# Side-chain replacements in a nanobody against a DUF3850 protein

The target is a bacterial DUF3850 domain-containing protein, and the sequence here may be just one domain of it.

Target sequence: MSKTHHLKTDHDMFRAVIAGKKTCEIRFDDRGFKVGDTLILKETLYTGEEMKGSESMPLIYTGYEHMTKIKHILRGPVYGLMEGWVILSI

Starting nanobody: QVQLVESGGGLVQAGGSLRLSCAASGSTLSDYYVGWYRQAPGKQRDFLAVILINGGAYYADSVKGRFTISRDNAKNTAYLQMNSLKVEDTAVYYCAARTYGRRRTQYWGQGTQVTVSS

Computed backbone of the complex, before any changes:
């Protein structure tokens, strides 16, 4: 049975996915991604960089989401991609 | 461009209440994520609350249950209702509006002083 994964997504990356320009996700695989799994990309109000080390920019979701499925997984280490990291084709 | 002016600050005794206003001009505030922040002397600016375009509200743990953010679109104004005030709530309070769309920009008011006396 396929799983559903909820992923925090920065505004600019979220928009690029919606526009069809960004067709992959680069993630550390801490949850066992598999081909056919569903991704719910969840737009955040502040970027991951803005939230780093700042109490004035907490994790808040905007409410915009995008559902997609994993078509292919490239698993590191390969091509500079580190062990434990994956590129998910969507 | 939106212009933001905070008001409603002042001196209040501990346990009291204040309502801050953030009046917007130059743009329609309902098109923004609107937040409240505060900064005490020598400290970093702290997040307090935000109201999203869809009306959802989020609060910092330190103020949850005591503070309420709201927006009146007809008056183009956002509010922060502050109850059960404590001396540690003493700070300059700022409202901010963050755009939604192709580029994300944040606009700040000039701030209003809140002083809570024991």
């Amino acid at each position: 049975m396929s799983k559903t994964h909820h992923l925090k997504t920065d505004h600019d990356m979220f928009r690029a996915v919606i526009a069809g320009k960004k067709t992959c996700e680069i993630r550390f695989d801490d949850r066992g991604f598999k081909v056919g799994d569903t991704l719910i990309l969840k737009e955040t109000l502040y970027t991951g960089e803005e939230m780093k080390g700042s109490e004035s920019m907490p994790l808040i979701y905007t409410g915009y989401e995008h559902m997609t499925k994993i078509k292919h997984i490239l698993r590191g280490p390969v091509y500079g991609l580190m062990e434990g990291w994956v590129i998910l084709s969507i | 461009q939106v212009q933001l002016v905070e008001s409603g600050g002042g001196l209040v005794q501990a346990g009291g209440s204040l309502r801050l206003s953030c009046a917007a001009s130059g743009s329609t505030l309902s098109d923004y994520y609107v937040g409240w922040y505060r900064q005490a002397p020598g400290k970093q600016r702290d997040f307090l609350a935000v109201i999203l375009i869809n009306g959802g509200a989020y609060y910092a743990d330190s103020v949850k249950g005591r503070f309420t953010i709201s927006r009146d679109n007809a008056k183009n104004t956002a509010y922060l209702q502050m109850n059960s005030l404590k001396v540690e709530d003493t700070a300059v309070y700022y409202c901010a509006a963050r755009t939604y769309g192709r580029r994300r920009t944040q606009y700040w008011g000039q701030g209003t002083q809140v002083t809570v006396s024991s």

The site on the target consists mostly of loop residues: Leu45, Tyr46 and the stretch from Glu55 to Tyr64. Helices contribute His11, Arg15 and Glu50, and a strand adds Glu43.

Every structure and outcome here is computed, with nothing measured. Each step alters the current lead, the best design so far, and is compared with it. Numbering runs sequentially along each chain and follows no antibody scheme.

## Step 1: Arg98 to Glu

Binder Arg98, in CDR3, lies against target Leu45 and Tyr46 and forms a salt bridge with target Glu50. What does reversing its charge do?

Prediction: Affinity falls, and the nanobody has no reliable placement. Glutamate probably turns attraction to target Glu50 into repulsion. The starting design remains the lead.

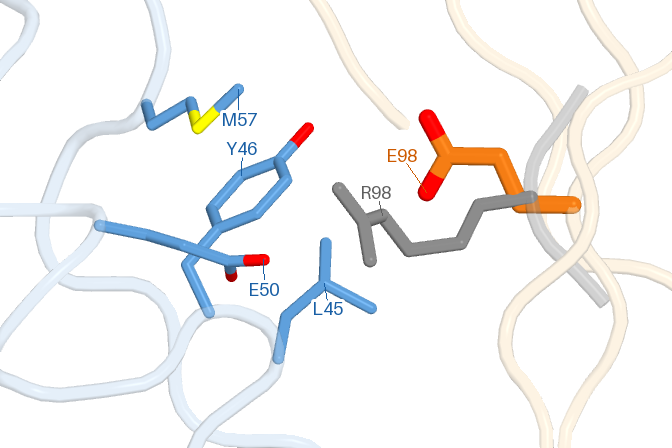
Arg98 to Glu near target Leu45, Tyr46 and Glu50, with the old side chain gray, the new one orange and target residues blue. Each close-up shows one of several predicted models, with close polar atoms joined by dashes; some don't hold up in repeat predictions, and the text doesn't count them.

## Step 2: Asn54 to Asp and Arg98 to Lys

Binder Asn54, in CDR2, grazes target Thr62, while Arg98 pairs with target Glu50. How do an acid and a different base fare?

Prediction: The variant is expected to be a weaker binder and is dropped. Its pose is uncertain. Lysine keeps the charge but may miss arginine's reach and flat tip, though Asp54 could also be responsible.

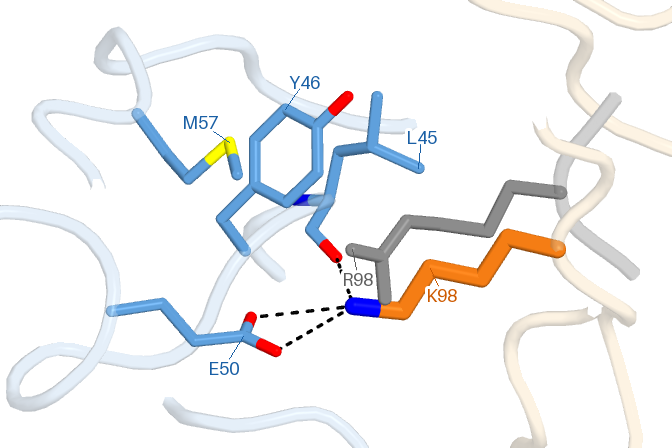
Arg98 to Lys near target Leu45, Tyr46 and Glu50.

## Step 3: Tyr33 to Leu

Binder Tyr33, in CDR1, rests on target Leu45 and Thr62. What happens with a smaller hydrophobic side chain?

Prediction: Affinity falls, so Tyr33 stays. No dependable pose emerges, suggesting that leucine cannot cover this patch as the broad ring does.

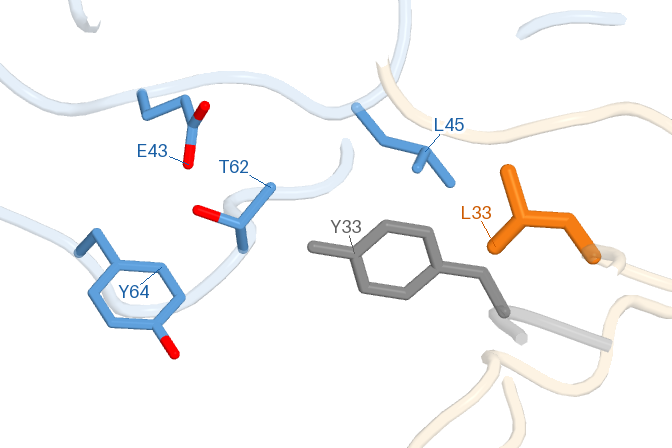
Tyr33 to Leu near target Leu45 and Thr62.

## Step 4: Tyr33 to Asn

How does a short polar side chain compare with the binder's ring against target Leu45 and Thr62?

Prediction: This variant is expected to bind more weakly and is set aside. Its placement is unclear. Asparagine can form hydrogen bonds, but likely offers too little surface for packing.

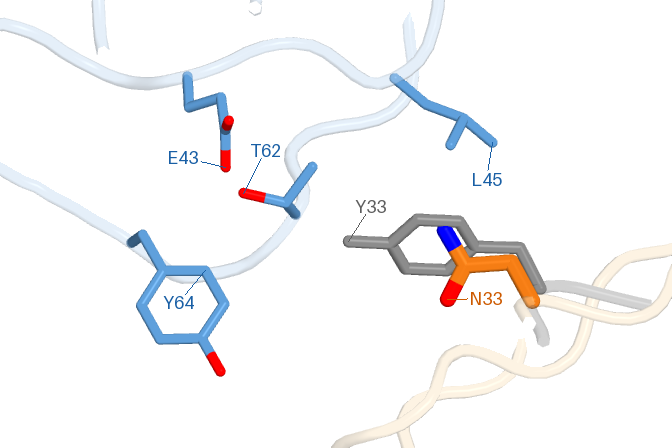
Tyr33 to Asn near target Leu45 and Thr62.

## Step 5: Tyr33 to Glu and Gly101 to Asn

Binder Tyr33 covers target Leu45 and Thr62, and the backbone of CDR3 Gly101 hydrogen-bonds to target His11. What follows from replacing both?

Prediction: Affinity falls and the lead stands. The pose is unresolved. An acid seems ill suited to target Leu45, while asparagine could restrict the loop, and the two effects cannot be separated.

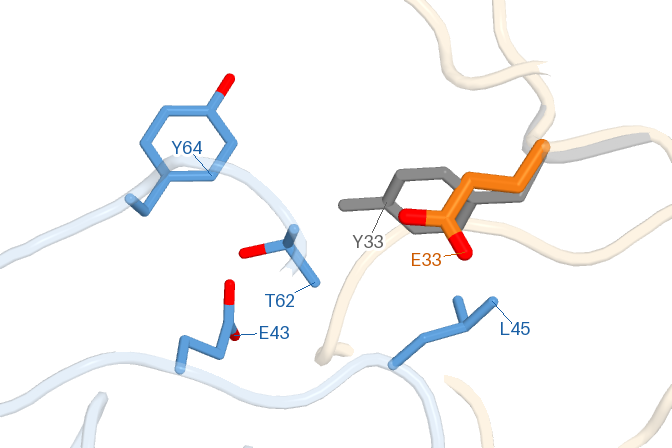
Tyr33 to Glu near target Leu45 and Thr62.

## Step 6: Val50 to Ser and Arg98 to Met

Binder Val50, in CDR2, touches target Leu45 and Ile60, and Arg98 supplies the salt bridge to target Glu50. How does this pair fare?

Prediction: A weaker binder is expected, and neither replacement is kept. There is no trustworthy pose. Serine offers less hydrophobic surface and methionine has no charge, so either could contribute.

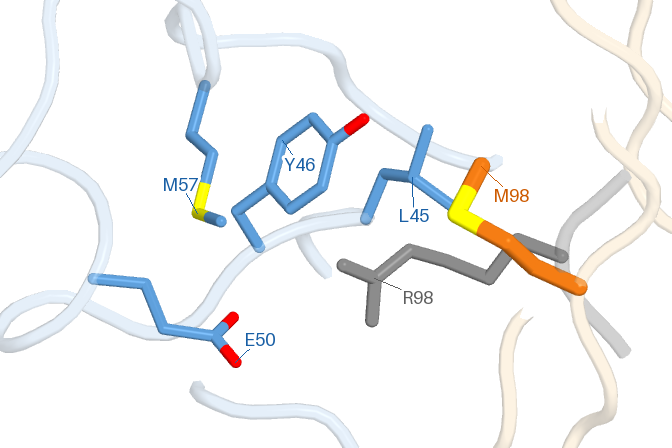
Arg98 to Met near target Leu45, Tyr46 and Glu50.

## Step 7: Arg103 to Leu

Binder Arg103, in CDR3, makes no lasting contact with the target. What does leucine do here?

Prediction: Affinity rises, and this becomes the current lead. Leu103 settles against target His11 and Leu45, plausibly because a compact nonpolar group fits where a long charged one finds no partner. Binder Arg104 shifts its packing from target His11 to Asp12, forming a salt bridge there. Binder Tyr37 reaches target Met57, while Arg98 stops packing on target Leu45.

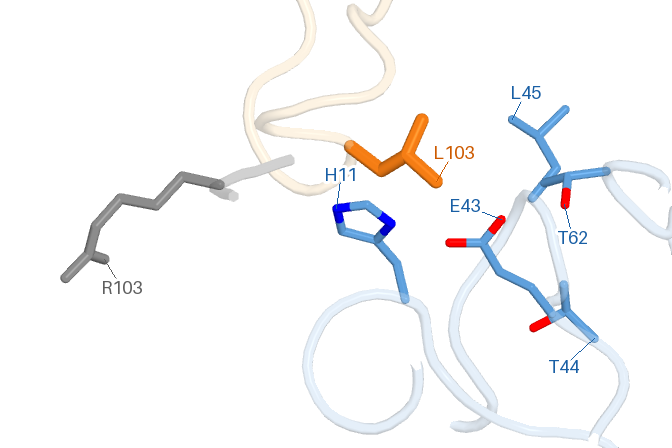
Arg103 to Leu near target His11 and Leu45.

## Step 8: Tyr32 to Leu and Thr99 to Asp

Neither binder Tyr32 in CDR1 nor Thr99 in CDR3 steadily touches the target. What comes of replacing them?

Prediction: The variant is expected to be a stronger binder, and both replacements carry forward. Neither new residue makes steady contact. Binder Arg104 regains packing on target His11, while Tyr100 loses packing on target Arg15 and Leu103 leaves target Leu45. These contacts do not explain the gain, which may involve loop shape.

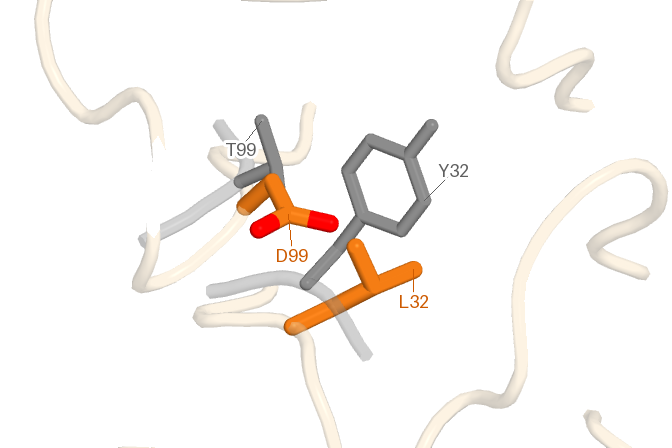
Tyr32 to Leu and Thr99 to Asp, with no target residue close enough to draw.

## Step 9: Val50 to Ile and Arg104 to Ser

Binder Val50 now touches target Ile60. Arg104, in CDR3, lies against target His11 and Asp12, with a salt bridge to the latter. What if the first grows and the second shrinks?

Prediction: Affinity rises, giving a new lead with both replacements. Binder Ile50 keeps the contact with target Ile60, and Ser104 only brushes target His11. Binder Arg98 returns to target Leu45, while Tyr37 leaves target Met57 and Phe47 leaves target Ile60. Isoleucine may fill the space better, though neither replacement is tested alone. The bridge to target Asp12 appears dispensable.

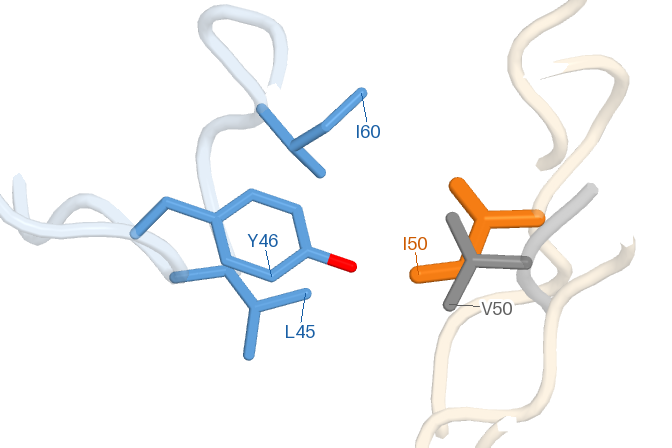
Val50 to Ile near target Leu45, Tyr46 and Ile60.

## Step 10: Arg102 to Asn

Binder Arg102, in CDR3, has no steady partner on the target. Does removing its charge matter?

Prediction: Affinity is about the same, so the lead keeps Arg102. Asparagine also stays clear of the target, which probably explains the tolerance. Binder Phe47 picks up a contact with target Ser56.

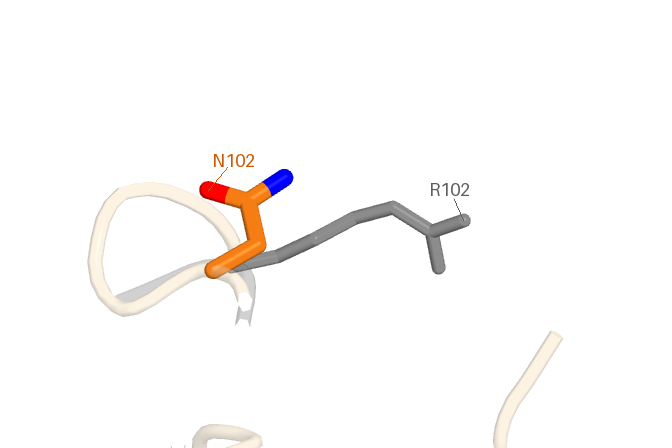
Arg102 to Asn, with no target residue close enough to draw.

## Step 11: Tyr58 to Gln

Binder Tyr58, in CDR2, leans on target Ile60. How does glutamine compare?

Prediction: Affinity is essentially unchanged, and Tyr58 is retained. Glutamine also packs against target Ile60, so a ring seems optional. Binder Gln106 gains a hydrogen bond to target Tyr46 and Phe47 touches target Ser56, but binder Asp46 approaches the like-charged target Glu55.

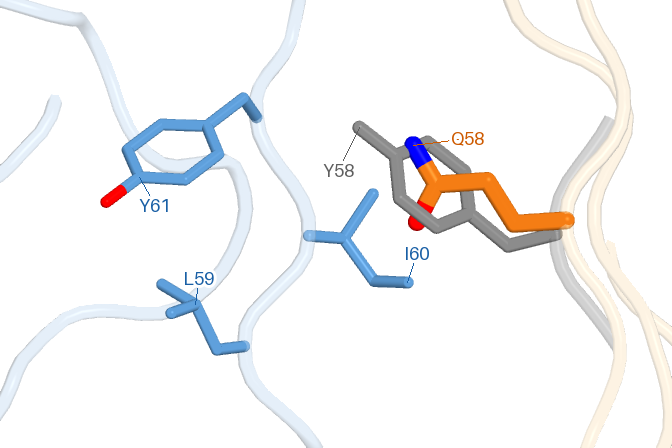
Tyr58 to Gln near target Leu59, Ile60 and Tyr61.

## Step 12: Ala57 to Thr and Gly101 to Tyr

Binder Ala57, in CDR2, has no steady target contact, and Gly101 now skims target Arg15. What do larger side chains do?

Prediction: A stronger binder is expected, and the pair joins the lead. Thr57 makes no steady contact, and Tyr101 still only skims target Arg15. Binder Tyr58 gains a hydrogen bond to the backbone of target Tyr61, so the benefit may be indirect, and either replacement could supply it.

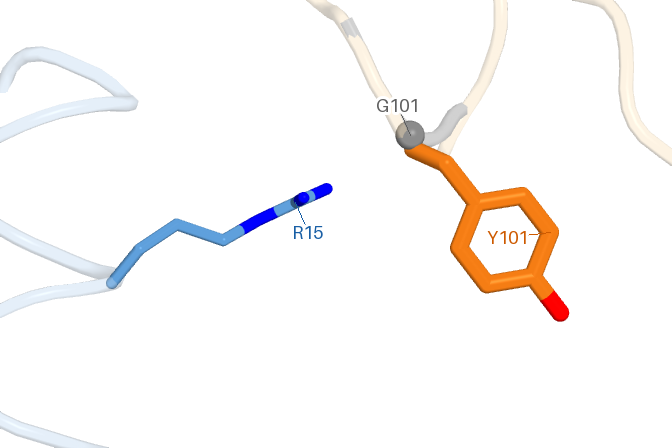
Gly101 to Tyr near target Arg15.

## Step 13: Tyr33 to Trp and Arg98 to Ile

Binder Tyr33 sits on target Leu45 and Thr62. Arg98 packs against target Leu45 and Tyr46, bridges to Glu50 and now hydrogen-bonds to the Leu45 backbone. How do two hydrophobic replacements fare?

Prediction: Affinity falls sharply, and both are discarded. The nanobody has no convincing placement. Isoleucine cannot make arginine's polar bonds and tryptophan may be too bulky, but their shares are unknown.

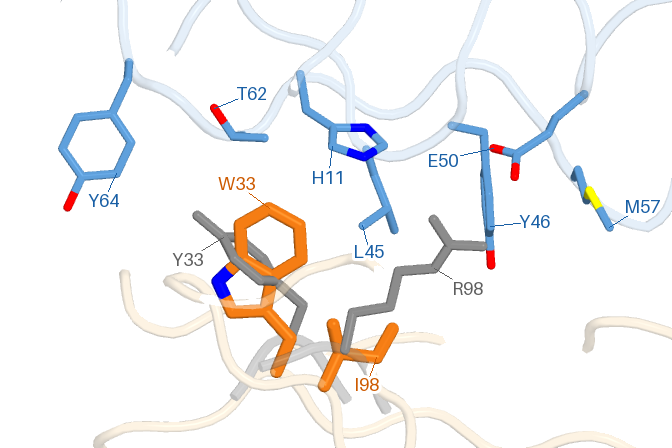
Tyr33 to Trp and Arg98 to Ile near target Leu45, Tyr46, Glu50 and Thr62.

## Step 14: Leu103 to Tyr

Binder Leu103 now rests against target His11 and Arg15. What does an aromatic ring do here?

Prediction: The variant is expected to be a much weaker binder, so Leu103 stays. Tyrosine packs on target His11 and Leu45 and hydrogen-bonds to the Leu45 backbone. Binder Ile50, Asn54 and Tyr100 also gain contacts. However, binder Arg98 loses its packing and hydrogen bond with target Leu45, and Tyr58 loses its bond to target Tyr61. The ring may displace interactions worth more than those it adds.

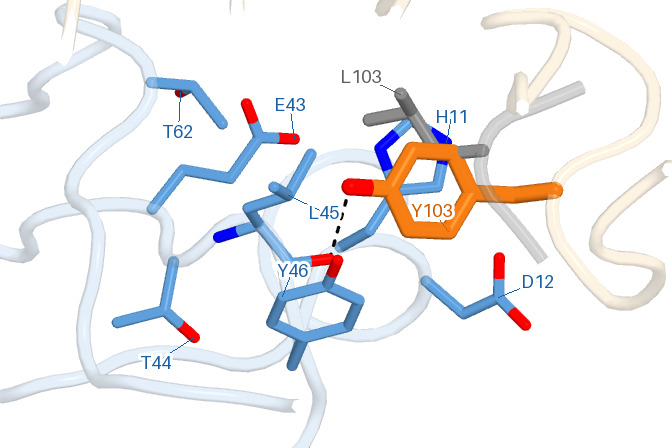
Leu103 to Tyr near target His11 and Leu45.

## Step 15: Leu52 to Gly and Gln106 to Leu

Binder Leu52, in CDR2, presses on target Thr62, while CDR3 Gln106 lightly touches target Tyr46 and Met57. What happens when both change?

Prediction: Affinity falls steeply, leaving the lead as it is. No pose is well supported. Glycine removes the packing side chain and may loosen CDR2, although Leu106 could contribute too.

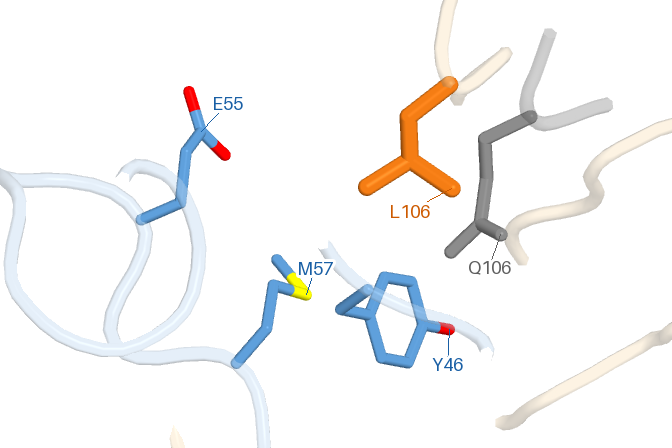
Gln106 to Leu near target Tyr46, Glu55 and Met57.

## Step 16: Tyr33 to Gln and Tyr100 to Lys

Binder Tyr33 covers target Leu45 and Thr62. Tyr100, in CDR3, lies against target Arg15 and Tyr64, with its backbone hydrogen-bonded to Arg15. How do flexible polar side chains compare?

Prediction: A far weaker binder is expected, and neither replacement is adopted. The pose is undetermined. Losing two rings probably costs packing, and lysine may also repel target Arg15.

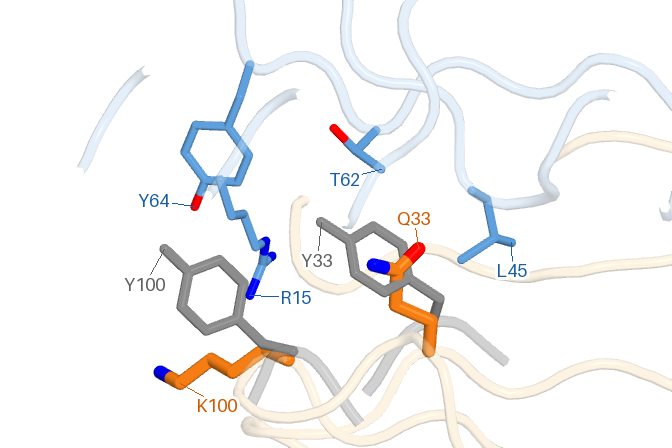
Tyr33 to Gln and Tyr100 to Lys near target Arg15, Leu45, Thr62 and Tyr64.

## The final design

The best design is the lead from step 12, with a confidently modelled interface and predicted affinity far above the start. It carries Tyr32 to Leu, Val50 to Ile, Ala57 to Thr, Thr99 to Asp, Gly101 to Tyr, Arg103 to Leu and Arg104 to Ser.

Final sequence: QVQLVESGGGLVQAGGSLRLSCAASGSTLSDLYVGWYRQAPGKQRDFLAIILINGGTYYADSVKGRFTISRDNAKNTAYLQMNSLKVEDTAVYYCAARDYYRLSTQYWGQGTQVTVSS

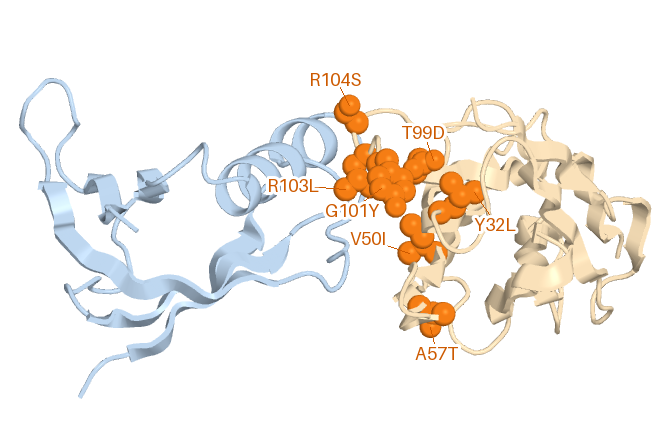
The final complex, with the target pale blue, the binder pale orange and side chains that differ from the start as orange spheres.

## What this target wants from a binder

The predictions favor tyrosine at binder position 33, covering target Leu45 and Thr62, and arginine at 98, reaching target Leu45, Tyr46 and Glu50. Every variant that alters either has lower predicted affinity, though many contain a second replacement. At binder position 103, they favor leucine against target His11 and Arg15 over arginine or tyrosine.

Paired replacements give less direct support for hydrophobic binder Ile50 against target Ile60, Leu52 against target Thr62, and the Tyr100 ring against target Arg15 and Tyr64. Binder position 58 accepts tyrosine or glutamine, and 102 accepts arginine or asparagine. In the framework, Tyr37, Arg45 and Phe47 meet target Tyr46, Ser56 and Pro58 respectively, but are untested.

The predictions argue against shrinking the binder's Tyr33, placing an acid opposite target Glu50, or adding bulk at binder position 103 that pushes Arg98 away from target Leu45.